# A nanobody against a Burkholderiaceae PAAR domain

The target was a PAAR domain-containing protein from Burkholderiaceae, and the sequence used may represent just one of its domains.

Target sequence: MKRYDIRNGDTTTAGGRVQASGRDDPIDGVPVAYENDPVWCEKCRTTGYIACVGPRVSSTGSDGRQQALSDDLCRCRCTPAPRLIASQTRSYCELTTGAGSA

Starting nanobody: QWQLVESGGGLVQAGGSLRLSCTASGFTISIYDMGWYRQTAGNEREWVAFIFDNGFLSYADSVKGRFTISRDNAKNTVYLQMNSLKPEDTAVYYCAALPPADEDYDGSEETYWGQGTPVTVSS

Co-folded model of the target and the binder:
């Protein structure tokens, strides 16, 4: 299964916007997002942050922060937390289902 | 039983500073998202600043660069340092504790509020 890279300006399930400003490995000239990057949440009118959740192939920026992927969370005032939506499908983390063979 | 108690409000001239404190009892702030809100007469409460359980800080645009939220877990206290105060900062300031967002909540959990501490900034 695939989880796609999140970039500056990507949306959330609650109408939010990712606000990434890093320079590591941009996609089509747009900054890639990382954990703790700010995310504006339109529904609750606050700025939250990216919380990385779920299985992934580890990829970190030059400052050691985990790269954000589709379905990572926007931690804000909303319950449940909104999920990030990728705007591109070319750059992704590919996962094996049933990971961890005996 | 839990309680949030704000202090540090008062009258200050424009350009001045105040530090608000919010001390929690009955629960541990380090596992909650903590915030400051303010309310002027005839208006809804507005978000001012937020500190998440992981330490992430967030500010409303109107206060960025002037206000700083911080937390002292040993004292179970959240602070709001307010610098370069303006008359439009005049409001009642409320401390709030929010349950952490997680998959078990159905949206029925409520924000817990303090009683408020008034701040007046004179021109």
């Amino acid at each position: 299964m695939k989880r796609y890279d999140i970039r500056n300006g990507d949306t959330t399930t609650a109408g939010g916007r990712v606000q990434a400003s890093g320079r590591d490995d941009p996609i089509d000239g747009v900054p890639v997002a990382y954990e703790n990057d700010p995310v504006w949440c339109e529904k609750c009118r606050t700025t939250g942050y990216i919380a990385c959740v779920g299985p992934r192939v580890s990829s970190t920026g030059s400052d050691g922060r985990q790269q954000a992927l589709s379905d990572d969370l926007c931690r804000c005032r909303c319950t449940p937390a909104p999920r990030l939506i990728a705007s591109q499908t070319r750059s992704y983390c590919e996962l094996t289902t049933g990971a961890g063979s005996a | 039983q839990w309680q949030l108690v704000e202090s540090g409000g008062g009258l200050v001239q424009a350009g001045g500073s105040l530090r608000l404190s919010c001390t929690a009892s009955g629960f541990t702030i380090s596992i909650y998202d903590m915030g400051w809100y303010r309310q002027t007469a005839g208006n809804e409460r507005e978000w001012v600043a937020f500190i998440f359980d992981n330490g992430f800080l967030s500010y409303a645009d109107s206060v960025k660069g002037r206000f700083t939220i911080s937390r002292d877990n040993a004292k179970n206290t959240v602070y709001l340092q307010m610098n370069s105060l303006k008359p439009e900062d005049t409001a009642v300031y409320y401390c709030a504790a929010l349950p952490p967002a997680d998959e078990d909540y159905d949206g029925s959990e409520e924000t817990y509020w303090g009683q408020g501490t008034p701040v007046t900034v004179s021109s």

The site on the target combined strand residues, including P38, R45 through Y49, L73, R75 and R83, with loop residues such as V53, G54, C76, R77, P80 and A81.

The structures and binding effects described here were computed, so they are plausible estimates with no measurement behind them. Each variant was made from the best design so far, the incumbent, and compared with it. Swaps always refer to the nanobody, and numbering runs sequentially along each chain, following no antibody scheme.

## F56Y and S58F

The starting nanobody could not be placed reliably on the target, so its contacts were unknown. The first variant added a hydroxyl to F56 and replaced S58 with an aromatic residue, both in CDR2, the second binding loop. Predicted binding was reduced. The variant's placement was also uncertain, leaving no structural explanation.

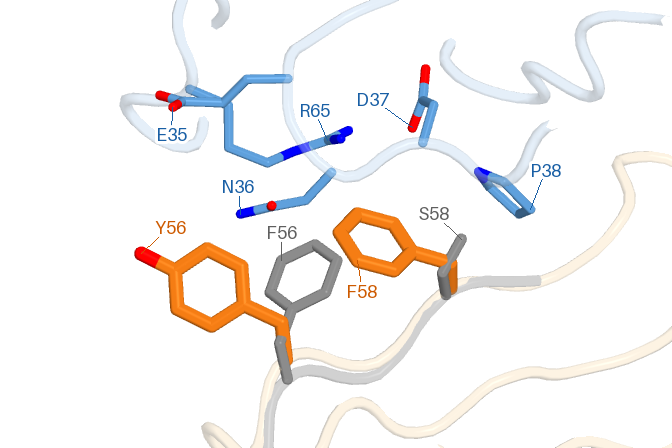
S58F and F56Y near target E35, N36, D37, P38 and R65, with the old binder laid onto the new pose (old side chains gray, new ones orange, target residues blue). In every panel, a dashed line is a polar contact in that particular model; only those that persist from model to model count as bonds in the text.

## N54V

The polar N54 of CDR2, with no known partner, became a branched, hydrophobic valine. This variant was expected to be a weaker binder. No dependable pose emerged to show why.

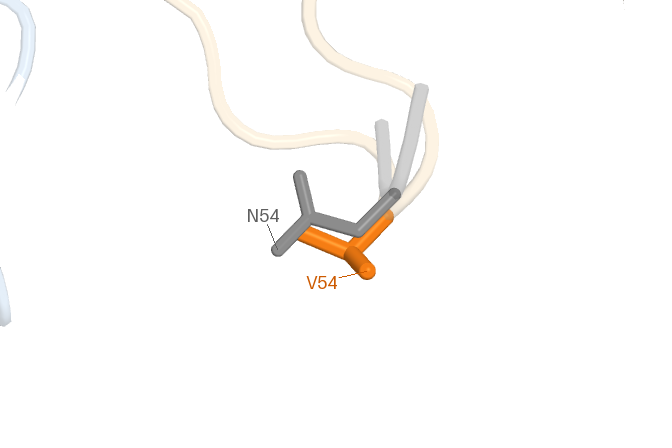
N54V, with the old binder laid onto the new pose and no target residue near enough to draw.

## F52P and S58R

Proline replaced F52 and arginine replaced S58, neither of which had assignable contacts. Predicted binding was reduced, and the complex remained ill defined. Proline may have distorted CDR2, but its effect could not be separated from that of the added charge.

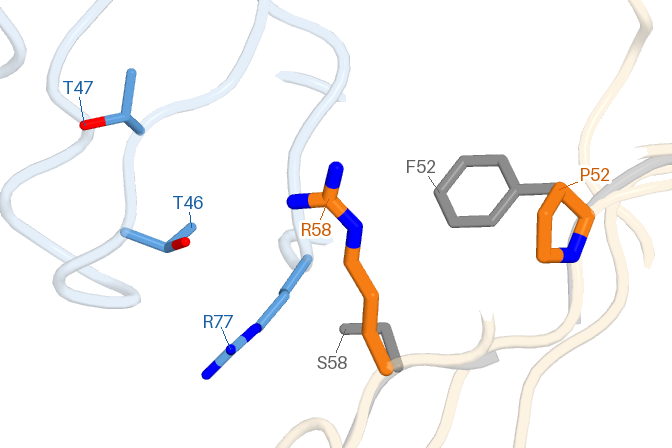
F52P and S58R near target T46, T47 and R77, with the old binder laid onto the new pose.

## F50L

At the start of CDR2, F50, whose contacts were likewise unknown, became a smaller leucine. Predicted binding improved, and this variant became the incumbent.

A defined pose now appeared, with nanobody D33 forming a salt bridge to target R75 and nanobody S58 hydrogen-bonding to the backbone of target T47. The leucine itself made no consistent contact, so any benefit was probably indirect.

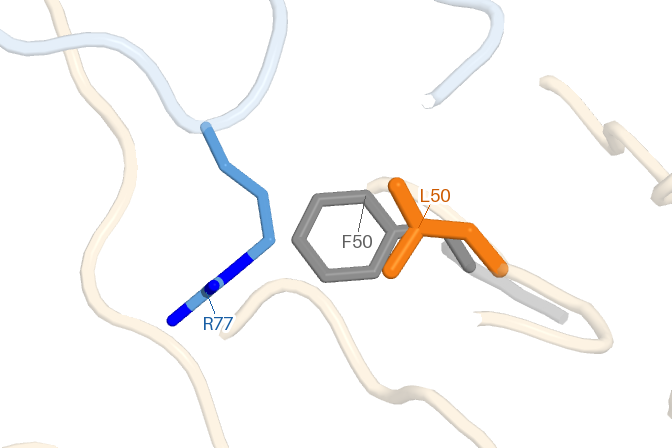
F50L beside target R77.

## S58N

Nanobody S58, the hydrogen-bond partner of the target's T47 backbone, was swapped for asparagine. The result was expected to be a much weaker binder, and its position on the target became uncertain. In this background, the longer amide may have been unable to reproduce the serine's bond.

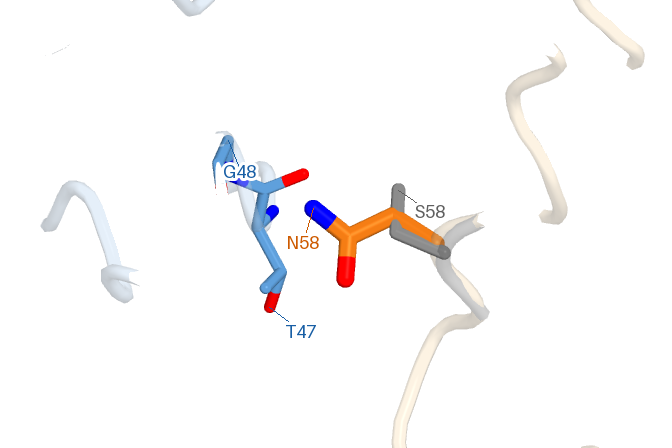
S58N near target T47 and G48, with the variant laid onto the earlier pose.

## D33A, D102G and D106E

Alanine replaced D33 of CDR1, which had paired with target R75. In CDR3, D102 became glycine and D106 glutamate; neither had held a steady contact. Predicted binding was greatly reduced, with no reliable pose remaining. Loss of the salt bridge may have contributed, as may a looser CDR3, but no swap was tested alone.

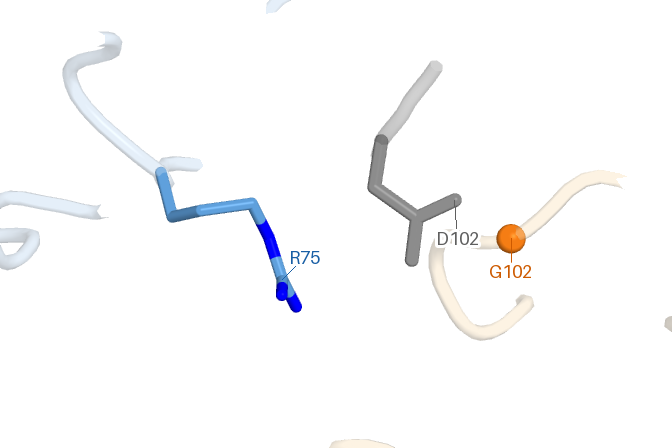
D102G near target R75, with the variant laid onto the earlier pose.

## N54H and P100E

Nanobody N54, which grazed target Y49, became histidine, while P100 of CDR3, then without a regular partner, became glutamate. Together they reduced predicted binding, and the variant could not be placed with confidence. Either a bulkier side chain beside the tyrosine or the loss of proline's rigidity could have been responsible.

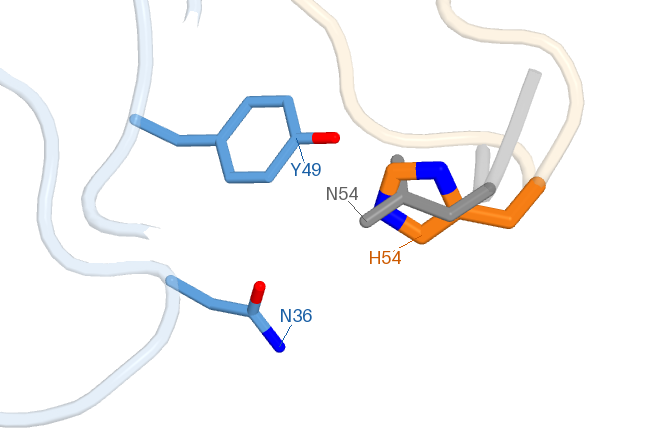
N54H near target N36 and Y49, with the variant laid onto the earlier pose.

## D33M, S58N and G107E

Methionine replaced D33, the salt-bridge partner of target R75, and asparagine replaced S58, which bonded to the backbone of target T47. G107 of CDR3, with no lasting contact, became glutamate. Predicted binding improved, and all three swaps joined F50L in the incumbent.

Nanobody N58 kept the backbone bond and also lay against target T46 and T47. Nanobody M33 only brushed target C76, and E107 found no steady partner. Elsewhere, nanobody D53 gained a hydrogen bond to target Y49, and nanobody N54 settled against the same residue. Framework W47 exchanged target T47 for R77, which lost its contact with nanobody L98.

Since S58N alone had been strongly unfavorable, its effect evidently depended on the accompanying swaps. A small shift of the interface may have made room for it.

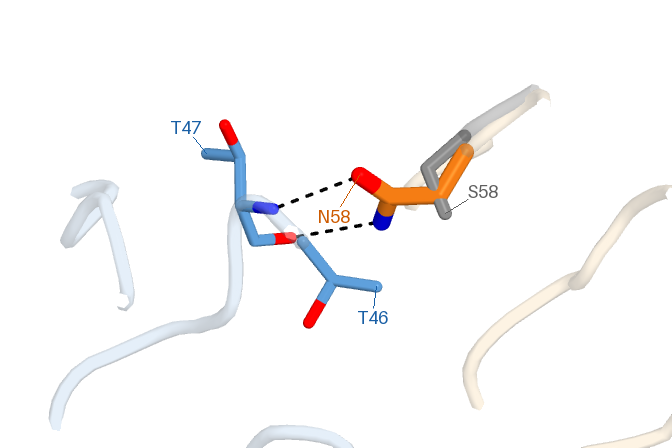
S58N beside target T46 and T47, with the old binder laid onto the new pose.

## N54Q

Nanobody N54, now resting against target Y49, was lengthened by one methylene to glutamine. A much weaker binder was expected. The glutamine still touched the tyrosine, while A101 in CDR3 lost contact with target A81. The longer side chain may have nudged the whole nanobody, although these modest changes hardly explained so large a loss.

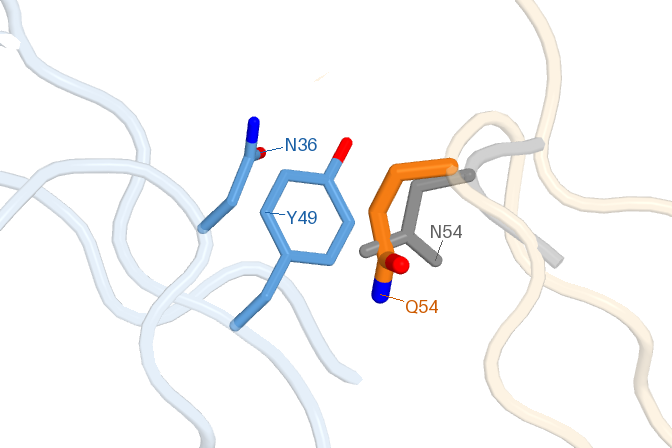
N54Q beside target N36 and Y49.

## L50Q, D53M and N58L

This variant put glutamine at L50, which by now touched target R77, and methionine at D53, which packed against and hydrogen-bonded to target Y49. Leucine replaced N58, the partner of target T46 and T47. Predicted binding was sharply reduced, and the pose became unreliable. The two hydrophobic replacements probably forfeited hydrogen bonds, though their individual costs were unknown.

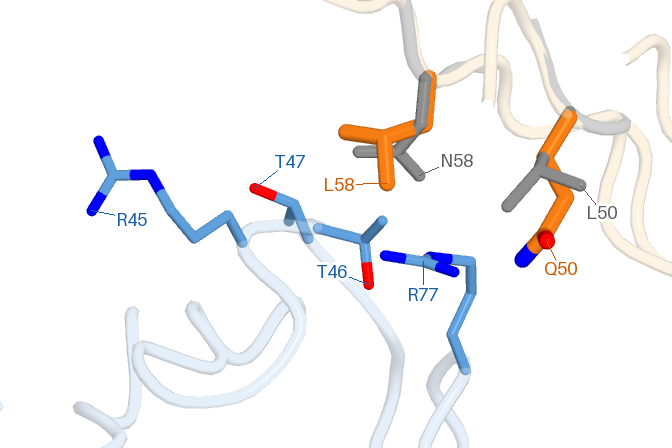
N58L and L50Q near target R45, T46, T47 and R77, with the variant laid onto the earlier pose.

## F52W

Nanobody F52, lying against target G48, Y49 and C76, was enlarged to tryptophan. This variant was expected to be a far weaker binder and had no well-defined placement. Glycine lets a ring approach the target's backbone closely, and the larger indole may not have fitted that space.

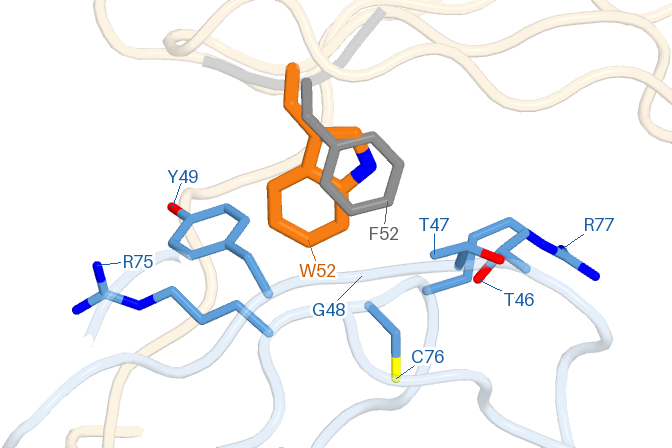
F52W among target T46 through Y49 and R75 through R77, with the variant laid onto the earlier pose.

## F52A and E103R

Alanine removed the F52 ring from target G48, Y49 and C76. Arginine reversed the charge of E103 in CDR3, which had touched target V53 and formed a salt bridge with target R83. Predicted binding was greatly reduced, and no contacts could be trusted. Lost packing and repulsion between arginines were both plausible causes.

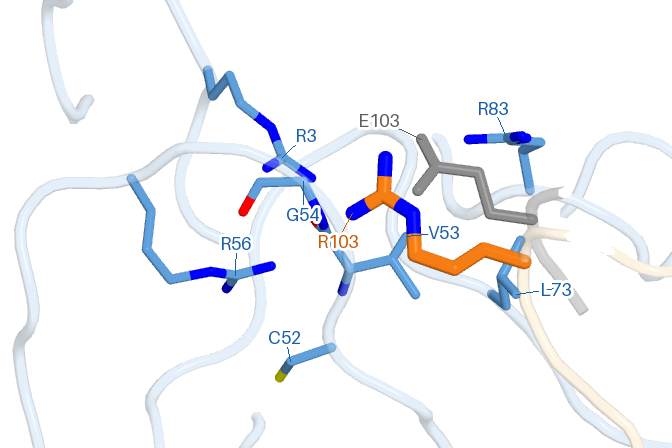
E103R near target V53, G54, R56 and R83, with the variant laid onto the earlier pose.

## L50F and S108Q

Nanobody L50, in contact with target R77, reverted to phenylalanine, and S108 of CDR3, which had no consistent partner, became glutamine. Predicted binding was greatly improved, and both swaps passed into the incumbent.

The restored ring lay against target R77, while nanobody Q108 made no steady contact. Nanobody M33 now pressed on target R75 and C76, and nanobody F52 traded target Y49 for R77. Contact between nanobody A101 and target A81 was lost.

Aromatic rings suit arginine's flat, charged end, so gathering them around target R77 was a plausible source of the gain, although S108Q may have contributed. Leucine had been preferred in the starting sequence, suggesting that any advantage of phenylalanine depended on the other swaps.

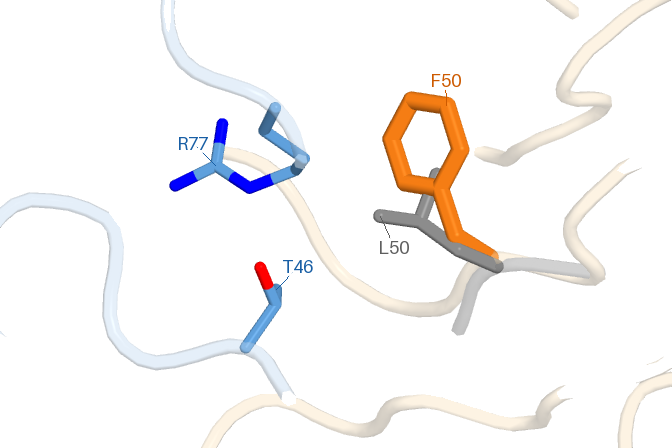
L50F beside target T46 and R77.

## M33N

Nanobody M33, nestled against target R75 and C76, became a shorter, polar asparagine. The swap reduced predicted binding. The asparagine made no stable contact, nanobody F52 moved from target R77 toward Y49 and R75, and nanobody D53 lost its packing against target Y49. Methionine's reach probably helped to fill this space and position the neighboring ring.

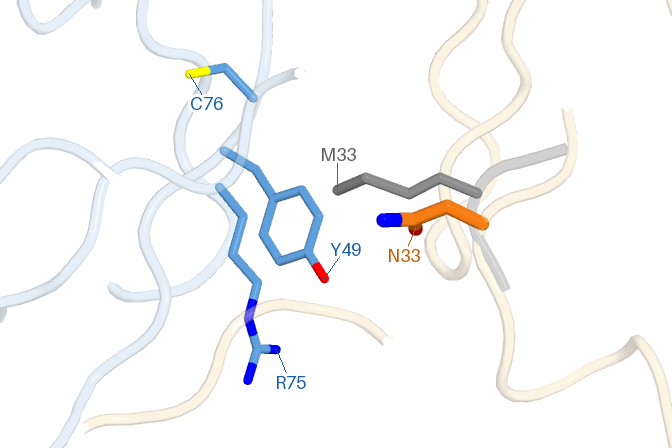
M33N near target Y49, R75 and C76.

## A101D and E103Y

In CDR3, aspartate replaced A101, whose backbone hydrogen-bonded to target R75. Tyrosine replaced E103, which in this incumbent touched target V53 and bonded to the backbone of target G54. The variant was expected to be a weaker binder.

The aspartate kept the backbone bond, touched target L73 and A81, and hydrogen-bonded to the latter's backbone. The tyrosine covered target V53 and G54 but lost the glutamate's hydrogen bond. That loss, or the cost of partly burying aspartate's charge, may have outweighed the added contacts.

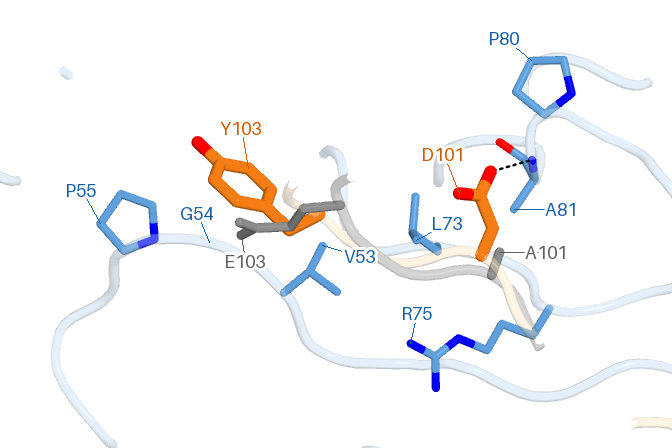
A101D and E103Y near target V53, G54, L73, R75 and A81.

## F52Y, F56I and D102Y

Tyrosine replaced F52, which sat on target G48, C76 and R77, and isoleucine replaced F56, which spanned target P38, T47, G48 and Y49. Nanobody D102, skimming target L73 and R75, also became tyrosine. Predicted binding was much reduced, and the pose was no longer dependable. A crowded hydroxyl or the loss of a broad, flat ring could have explained this, but the three effects were inseparable.

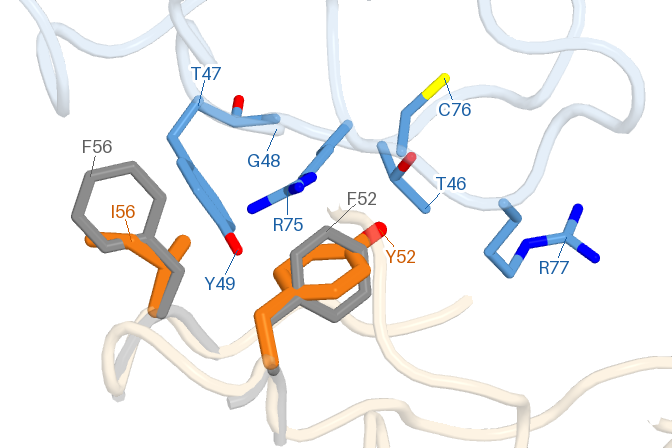
F52Y and F56I among target T46 through Y49 and R75 through R77, with the variant laid onto the earlier pose.

## F52H and N58E

Histidine took the place of F52 against target G48, C76 and R77, and glutamate that of N58 against target T46 and T47. A far weaker binder was expected, with no secure placement. Histidine's polarity may have suited the patch poorly, and glutamate could not donate a hydrogen bond as asparagine can.

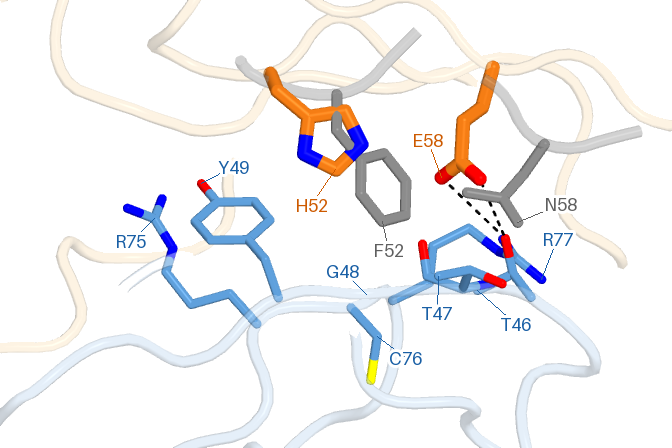
F52H and N58E among target T46 through Y49 and R75 through R77.

## N58I

Nanobody N58, which touched target T46 and T47 and bonded to the latter's backbone, became isoleucine. Predicted binding was greatly reduced, and the complex lost its defined pose. With no other swap involved, the likely causes were the missing hydrogen bond and the awkward fit of a branched side chain against the strand.

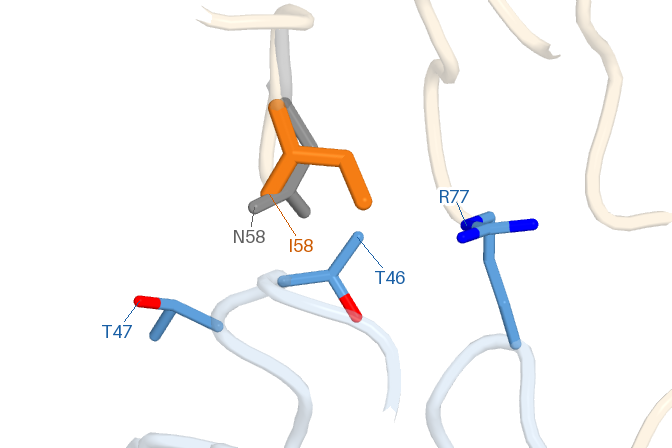
N58I near target T46, T47 and R77, with the variant laid onto the earlier pose.

## The resulting design: D33M, S58N, G107E and S108Q

The best design was the incumbent established by L50F and S108Q. With position 50 restored, it differed from the start by D33M, S58N, G107E and S108Q. It was expected to be a far stronger binder than the starting nanobody, and its interface was predicted with confidence.

Final sequence: QWQLVESGGGLVQAGGSLRLSCTASGFTISIYMMGWYRQTAGNEREWVAFIFDNGFLNYADSVKGRFTISRDNAKNTVYLQMNSLKPEDTAVYYCAALPPADEDYDEQEETYWGQGTPVTVSS

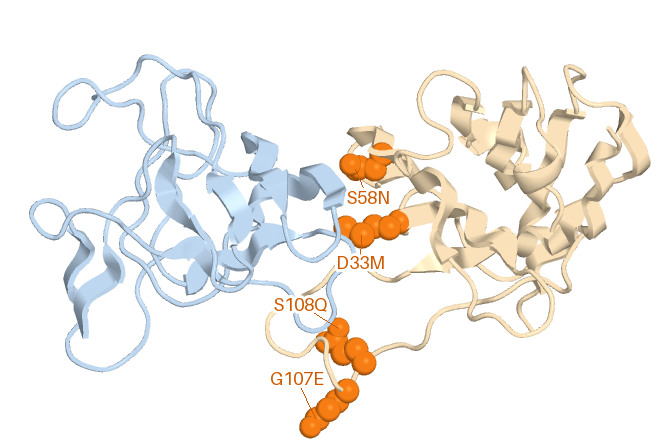
The whole final complex, with the target pale blue, the nanobody pale orange and the side chains that differ from the start as orange spheres.

## What this target wants from a binder

The predictions favored an aromatic center, with nanobody W47, F50 and F52 around target R77, and nanobody F56 across target P38 and T47 through Y49. Phenylalanine was preferred at position 52 in every comparison, although only tryptophan was tested alone. Beside it, methionine at 33 reached target R75 and C76 where asparagine did not.

Compact polar side chains were favored around this center: nanobody D53 and N54 at target Y49, and nanobody N58 at the backbone of target T47. Framework D61 paired with target R45. In CDR3, P100 and the A101 backbone met target R75, while nanobody E103 engaged target V53 and G54, and nanobody Y105 rested on target P80.

The predictions argued against enlarging nanobody residues 52 or 54, placing hydrophobic or charged side chains at 58, and giving up hydrogen bonds to the target's backbone. They favored F50 and N58 only in combination with other swaps, so neither preference should be assumed to hold in a different background.